# Side-chain swaps in a minibinder against a MarR family regulator

The target is a MarR family winged helix-turn-helix transcriptional regulator from Salinisphaera.

Target sequence: MSTQAPKTDCTHLKLQCLNRIINRHYDSHLAESGMKSSQFALLSHIVALEPVRPSDLAHRLHLDNSTITRTLHTLRQRDWVRMVAGHDARSRHIEITDLGRSRLRRARRHWQHAQRSLAAQMNASEMLQLHALLDRFTQTLDAETVS

The site lies on target helices and includes F40, S44, H45 and the stretch from R105 to D135, which mixes arginines with nonpolar residues such as W111, M127 and L128. The 70-residue binder meets it mainly through its first two helices and the loops after them.

Starting binder sequence: MDKREFRRLLRKFARKLGLPGVDPENPELARLFARYFLTNSQYVELESEEDREDFERYQELAENVDEVLQ

Predicted complex (target, then binder):
Amino acid sequence: MSTQAPKTDCTHLKLQCLNRIINRHYDSHLAESGMKSSQFALLSHIVALEPVRPSDLAHRLHLDNSTITRTLHTLRQRDWVRMVAGHDARSRHIEITDLGRSRLRRARRHWQHAQRSLAAQMNASEMLQLHALLDRFTQTLDAETVS
Amino acid sequence: MDKREFRRLLRKFARKLGLPGVDPENPELARLFARYFLTNSQYVELESEEDREDFERYQELAENVDEVLQ
């Protein structure tokens, strides 16, 4: 029985494996703040876009509606966000609460440590090049899916 | 364009985004960081009015980074 990962994998498996490793890295640093990396990412986008519709968040983050609904439910139960009436009375929007903002500020300091720890294992040039590649990949593949 | 202000602001926001080793005098890194900043600015902590003013100024510089770097 082999415990070794394959030496070469297709793009899909490589990204899945890297995602699991990166999630553990960020979650381990964020654990002291009481926030998972997925919650941190969503809350950060809410602060940047508020007031924002859940469907616009899902689109922005490439998440399906069921995932957004479940994560927002958790954030609401923790009183980190609230639903507000939108500009159009038929729409519901999301805003961060004062408690959510305080918790996000604490989590961001731990995120910075996670980022610095990752950057110490890679240099700044490699980190920036990786981000540029990920953005290009995402934009290219998203455009093909829509068209 | 005052490159001293550009370098100061780049260093400030590189630090806030967890990448303090970005060399602002390297044009390739400065362009890459400008793109990184514009797509990750939601993670920047703005603790003061000075931070907000610096953020808006650097955002403009990053949007025009090729002109800043000539």
């Amino acid at each position: 029985m082999s415990t070794q990962a394959p030496k070469t994998d297709c793009t899909h498996l490589k990204l899945q494996c890297l995602n699991r490793i990166i999630n553990r890295h960020y979650d381990s640093h964020l654990a002291e703040s009481g926030m998972k990396s997925s919650q941190f990412a969503l809350l950060s986008h809410i602060v940047a876009l508020e007031p924002v519709r859940p469907s616009d968040l899902a689109h922005r983050l490439h998440l399906d509606n069921s995932t957004i609904t479940r994560t927002l439910h958790t954030l609401r139960q923790r009183d980190w966000v609230r639903m507000v009436a939108g500009h159009d009375a038929r729409s519901r929007h999301i805003e961060i609460t004062d408690l959510g903002r305080s918790r996000l500020r604490r989590a961001r300091r731990h995120w910075q440590h996670a980022q610095r720890s990752l950057a110490a294992q890679m240099n700044a040039s490699e980190m920036l090049q990786l981000h540029a590649l990920l953005d290009r990949f995402t934009q290219t593949l998203d455009a093909e899916t829509v068209s | 364009m005052d490159k001293r202000e550009f370098r100061r602001l780049l260093r400030k926001f590189a630090r806030k985004l967890g990448l303090p080793g970005v060399d602002p005098e390297n044009p390739e890194l400065a362009r890459l960081f400008a793109r990184y900043f514009l797509t990750n600015s939601q993670y920047v902590e703005l603790e003061s009015e000075e931070d907000r003013e610096d953020f808006e100024r650097y955002q403009e510089l990053a949007e025009n980074v090729d002109e800043v770097l000539q």

All structures and outcomes here are computed, and none rests on a binding measurement. Each round alters the best design so far and is compared with it.

## Round 1: positions 35 and 42

The swaps, both in binder helix 2, are R to Q at position 35 and Q to T at position 42. R35 grazes target D135 and Q139, while Q42 rests against target S44 and H45 and hydrogen-bonds to the latter.

Predicted binding is essentially unchanged, so neither is kept. Q35 packs against target A132 and T42 against target A48. These contacts may offset those lost.

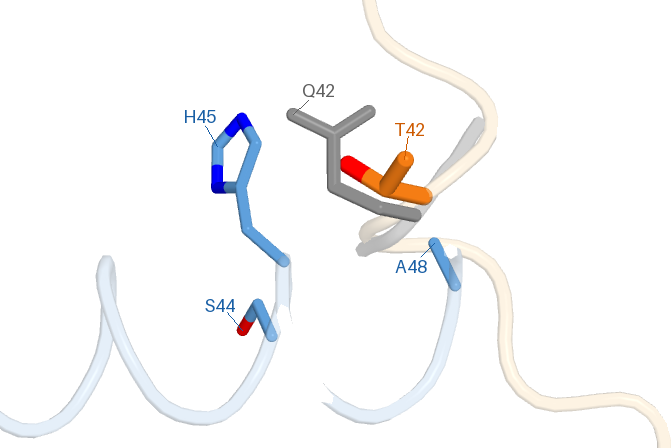
Q to T at position 42, with the old side chain in gray, the new one in orange and target S44, H45 and A48 in blue. Throughout, dashed lines are the polar contacts of just the one model drawn; the text follows the consensus of the predictions, so the two can differ.

## Round 2: positions 22 and 29

This round swaps V to M at position 22, in the binder's first loop, and L to N at position 29, in helix 2. V22 contacts target L128, and L29 lies against target S125.

The pair is predicted to weaken binding and is dropped. M22 reaches target A124 as well as L128, and N29 hydrogen-bonds to target S125. That bond may not repay the loss of leucine's nonpolar surface, though either swap could be responsible.

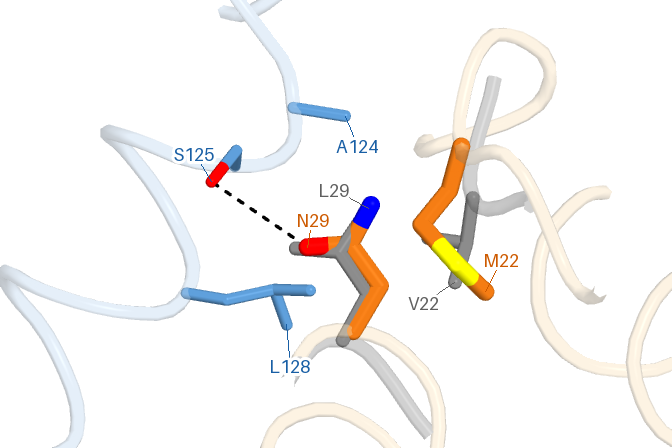
V to M at position 22 and L to N at position 29, with target A124, S125 and L128.

## Round 3: position 56

The swap is E to R at position 56, in binder helix 3, where the glutamate has no lasting target contact.

By the model, the variant is about as likely to bind, and it is set aside. R56 also makes no lasting contact, which probably explains why reversing the charge matters so little.

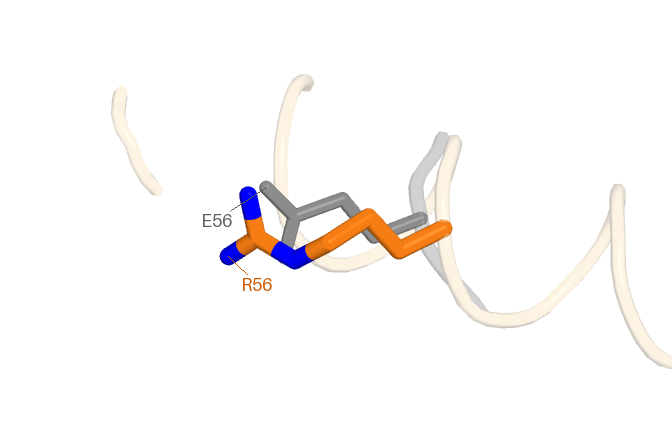
E to R at position 56, with no target residue close enough to draw.

## Round 4: positions 29 and 43

Binder helix 2 receives L to I at position 29 and Y to F at position 43. L29 touches target S125. Y43 sits against target F40, S44 and W111, with a backbone hydrogen bond to target R108.

Predicted binding holds steady, and the starting design stays. Both new residues preserve these contacts, and binder L32 adds one with target Q129. The tyrosine hydroxyl appears dispensable while the ring remains.

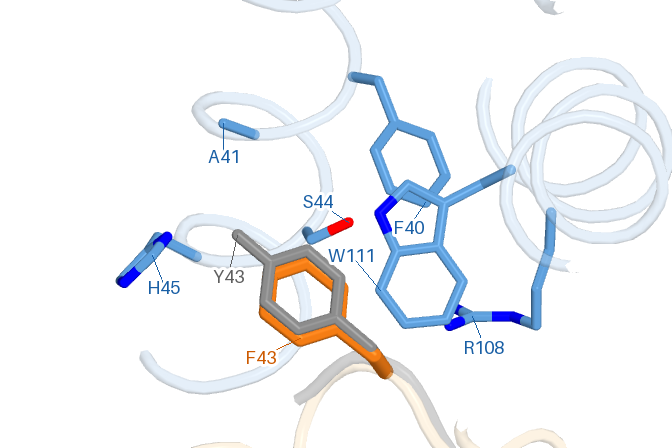
Y to F at position 43, with target residues including F40, S44, R108 and W111.

## Round 5: positions 32 and 47

The swaps are L to Y at position 32 and E to D at position 47. L32, in binder helix 2, packs against target L128. E47, in the following loop, has no consistent target partner.

The variant is less likely to bind, by the model, and is discarded. Its placement on the target is too uncertain to assign contacts. The bulkier ring may fit poorly beside target L128, but the swaps are not separated.

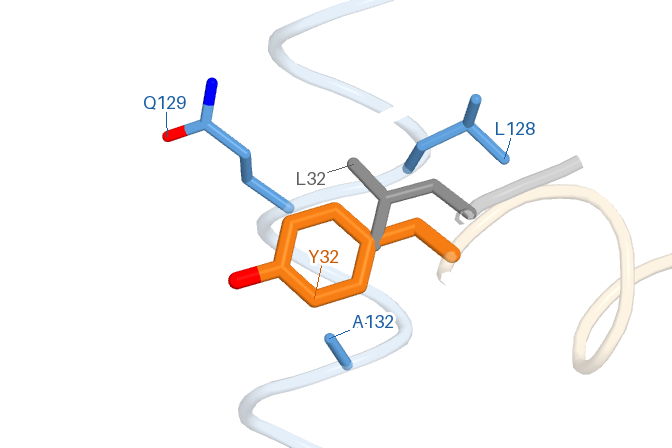
L to Y at position 32, with target L128, Q129 and A132.

## Round 6: positions 35 and 43

Here the swaps are R to N at position 35 and Y to E at position 43. R35 only brushes the target, whereas the Y43 ring lies against target F40, S44 and W111.

Together they are predicted to weaken binding and are not retained. N35 has no stable contact. E43 forms a salt bridge with target R108 but gives up the ring's packing, the likelier cost. Binder L17 also loses its backbone hydrogen bond to target Q115.

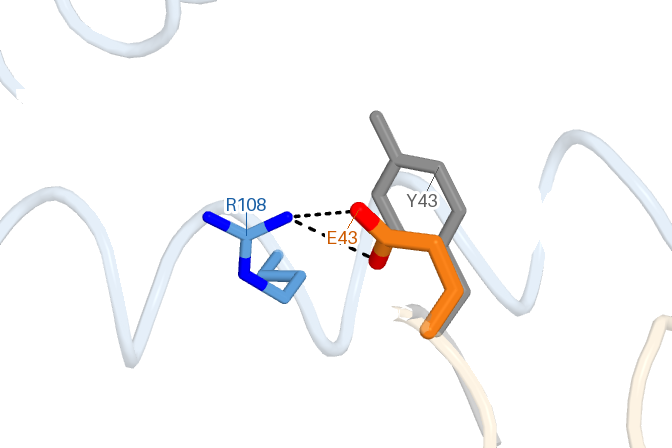
Y to E at position 43, with the old binder overlaid on the new pose and target R108 shown.

## Round 7: positions 42 and 43

Q to M at position 42 accompanies Y to K at position 43. These binder neighbors together cover target F40, S44, H45 and W111.

By the model, binding becomes less likely, so the starting design remains. M42 packs against target S44 and A48 and makes a backbone hydrogen bond to target R108. K43 still reaches target F40 and W111, but a flexible, positive chain is plausibly a poor substitute for a ring between aromatic residues and near arginines.

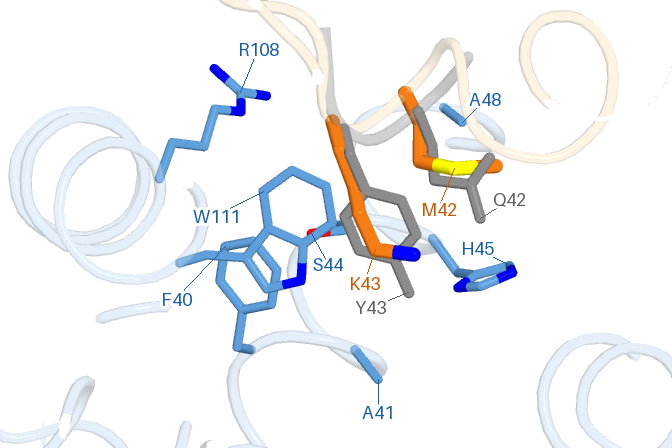
Q to M at position 42 and Y to K at position 43, with target residues including F40, S44, A48 and W111.

## Round 8: positions 18 and 32

The swaps are G to N at position 18 and L to F at position 32. G18, in the binder's first loop, skims target Q112, Q115, R116 and A119. L32 contacts target L128.

The combination is predicted to weaken binding greatly and is dropped. No reliable bound arrangement emerges, as in round 5, which also put a ring at position 32. Alternatively, the loop may need glycine's small size and flexibility.

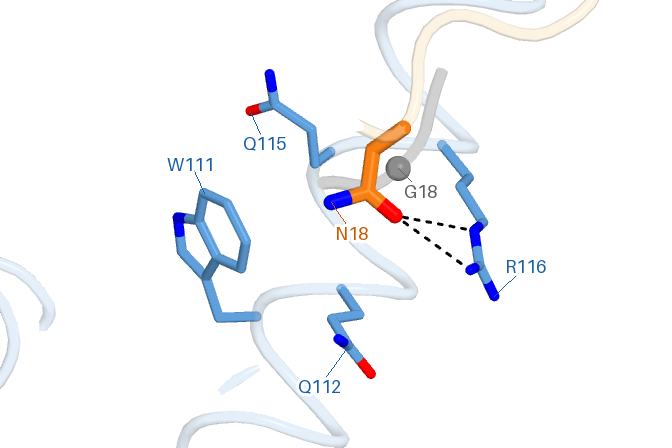
G to N at position 18, with target W111, Q112, Q115 and R116.

## Round 9: positions 35 and 42

This round combines R to H at position 35 with Q to M at position 42. R35 makes glancing contact with target D135 and Q139. Q42 touches target S44 and hydrogen-bonds to target H45.

The variant is more likely to bind, by the model, and becomes the best design so far. H35 hydrogen-bonds to target D135, while M42 packs against target S44 and H45 without a hydrogen bond. The compact histidine may hold the aspartate more steadily than arginine does, and methionine adds nonpolar surface, but their shares are unknown.

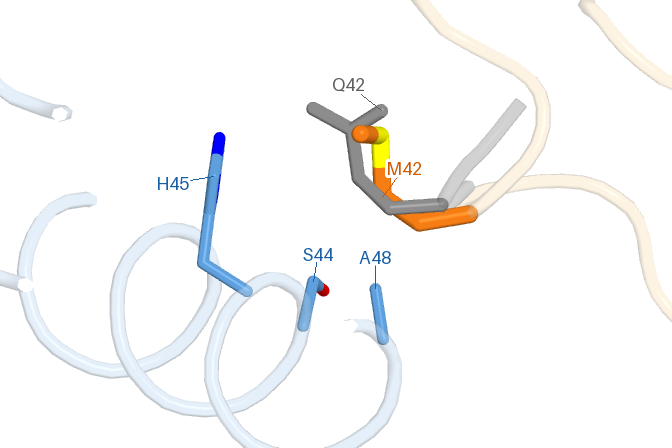
Q to M at position 42, with target S44, H45 and A48.

## Round 10: position 20

The swap is P to D at position 20, in the binder's first loop. The proline makes only marginal contact with target R116.

This is predicted to strengthen binding and is carried forward. D20 forms a salt bridge with target R116, and the backbone of binder R15 hydrogen-bonds to the same arginine. Binder H35 also gains contact with target A132. Charge pairing is the likely explanation, though removing proline may also relax the loop.

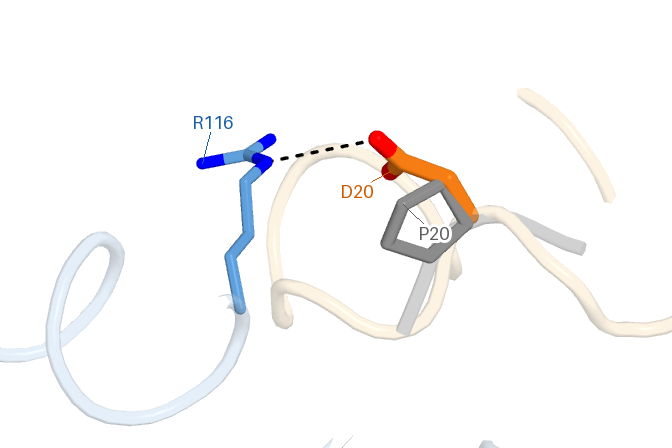
P to D at position 20, with target R116.

## Round 11: position 44

In the loop after binder helix 2, the swap is V to I at position 44. The valine just grazes target R108.

Predicted binding stays about level, and valine is retained. I44 touches target R108 just as lightly, so its extra carbon seems to find nothing to pack against.

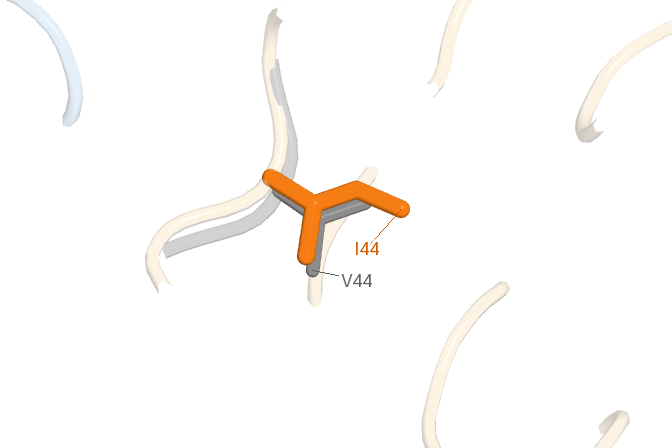
V to I at position 44, with no target residue near enough to show.

## Round 12: position 36

The swap is Y to I at position 36, in binder helix 2. Y36 hydrogen-bonds to target Q115 and packs against target L128 and H131.

By the model, the variant is far less likely to bind, and tyrosine stays. I36 keeps both packing partners but cannot form the hydrogen bond. Binder T39 and N40 also lose their hydrogen bonds to target H131. The tyrosine's reach and hydroxyl probably hold this stretch of helix in place.

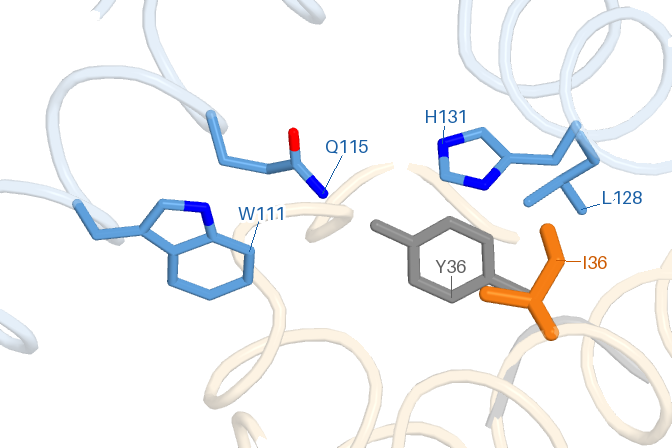
Y to I at position 36, with target W111, Q115, L128 and H131.

## Round 13: positions 19 and 20

The binder's first loop receives L to E at position 19 and D to L at position 20. L19 lies against target A124 and M127, and D20 pairs with target R116.

The swaps are predicted to weaken binding and are discarded. E19 takes over the salt bridge, but L20 only brushes target Q115, A119 and M127. Binder R15 and L17 lose their backbone hydrogen bonds to the target, and binder V22 leaves target L128. The order of nonpolar and acidic residues thus seems to matter.

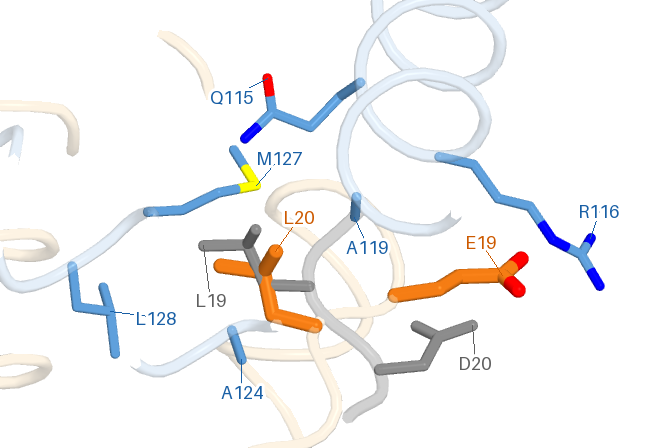
L to E at position 19 and D to L at position 20, with target residues including R116, A124 and M127.

## Round 14: position 45

The swap is E to W at position 45, in the loop after binder helix 2. E45 rests against target R108 and forms a salt bridge with target R109.

Binding is less likely, by the model, and the swap is not kept. W45 retains only the packing on target R108. Farther away, binder L17 loses target W111, and binder H35 loses its hydrogen bond to target D135. The bulky ring may shift the whole binder.

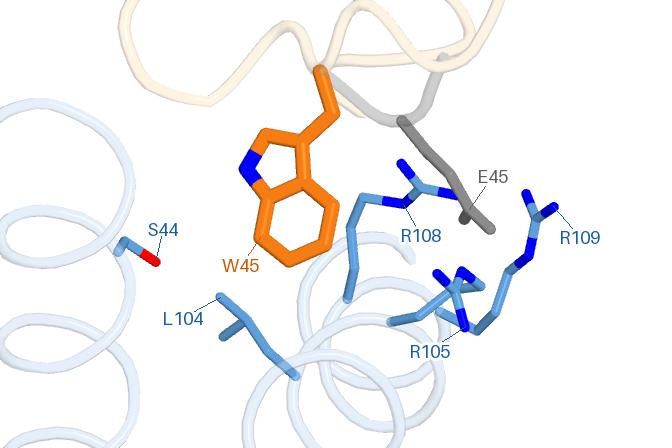
E to W at position 45, with target residues including R105, R108 and R109.

## Round 15: positions 17 and 19

The swaps are L to Y at position 17 and L to Y at position 19. L17, in binder helix 1, contacts target W111 and makes a backbone hydrogen bond to target Q115. L19 contacts target A124 and M127.

The pair is predicted to weaken binding, so both leucines stay. Y17 scarcely meets its former partners. Y19 packs against target Q115, M127 and L128 and hydrogen-bonds to target H131, while binder T39 loses its bond to that histidine and binder V22 leaves target L128. The larger rings may displace existing contacts.

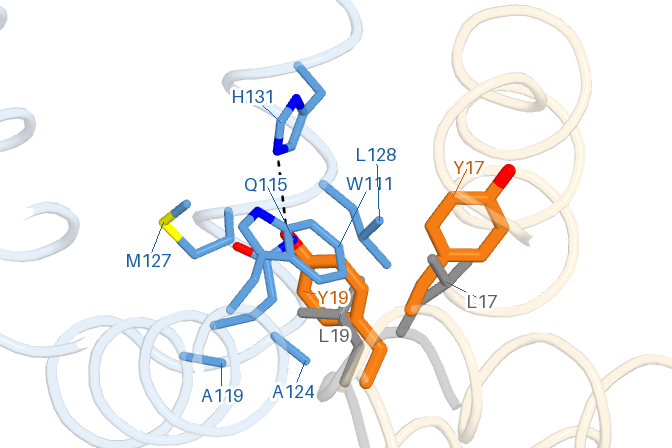
L to Y at positions 17 and 19, with target residues including W111, Q115, M127 and H131.

## Round 16: positions 40 and 45

The swaps are N to T at position 40 and E to Q at position 45. N40, in binder helix 2, hydrogen-bonds to target H131. E45 touches target R108 and pairs with target R109.

The variant is more likely to bind, by the model, and both swaps are kept. T40 only grazes target H131. Q45 packs against target R105 and R108, hydrogen-bonding to the backbone of the first and also to the second. Binder M42 gains a backbone hydrogen bond to target R108. Unlike glutamate, glutamine can donate hydrogen bonds, which may help, but neither swap is tested alone.

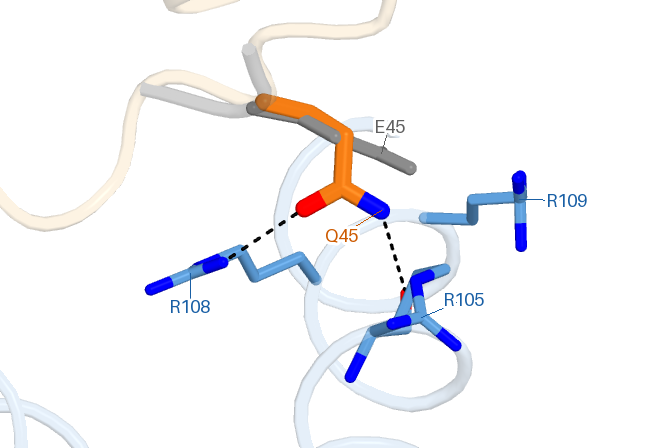
E to Q at position 45, with target R105, R108 and R109.

## The best design

The round 16 design is the best overall and is far more likely to bind than the starting design, by the model. It carries D20, H35, T40, M42 and Q45. Its interface is predicted with confidence and includes a salt bridge from binder E47 to target R109.

Final binder sequence: MDKREFRRLLRKFARKLGLDGVDPENPELARLFAHYFLTTSMYVQLESEEDREDFERYQELAENVDEVLQ

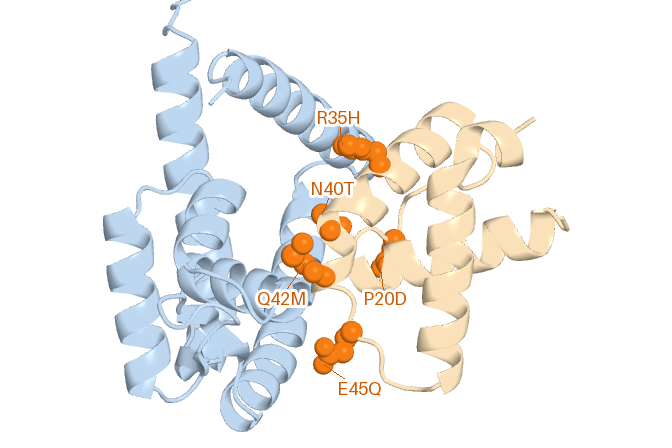
The final complex, with the target in pale blue, the binder in pale orange and the side chains that differ from the start as orange spheres.

## What the predictions favor

The predictions favor two aromatic anchors in binder helix 2: tyrosine at position 36, reaching target Q115, L128 and H131, and tyrosine or phenylalanine at position 43, against target F40, S44 and W111. Around them, they favor retaining the aliphatic binder residues L17, L19, V22, L29 and L32, which cover target W111 and the S125 to L128 patch.

Among polar contacts, the clearest predicted gain comes from aspartate at binder position 20, facing target R116. Binder H35 opposite target D135, M42 against target S44 and H45, and Q45 beside target R105 and R108 are also favored, although each is supported only as part of a pair.

The predictions argue against isoleucine at binder position 36, tryptophan at 45 and moving the acid from 20 to 19. With less certainty, because other swaps accompany them, they disfavor charges at 43, rings at 17, 19 or 32, and asparagine at 18 or 29. The swaps tried at positions 44 and 56, which have little or no target contact, bring no predicted gain.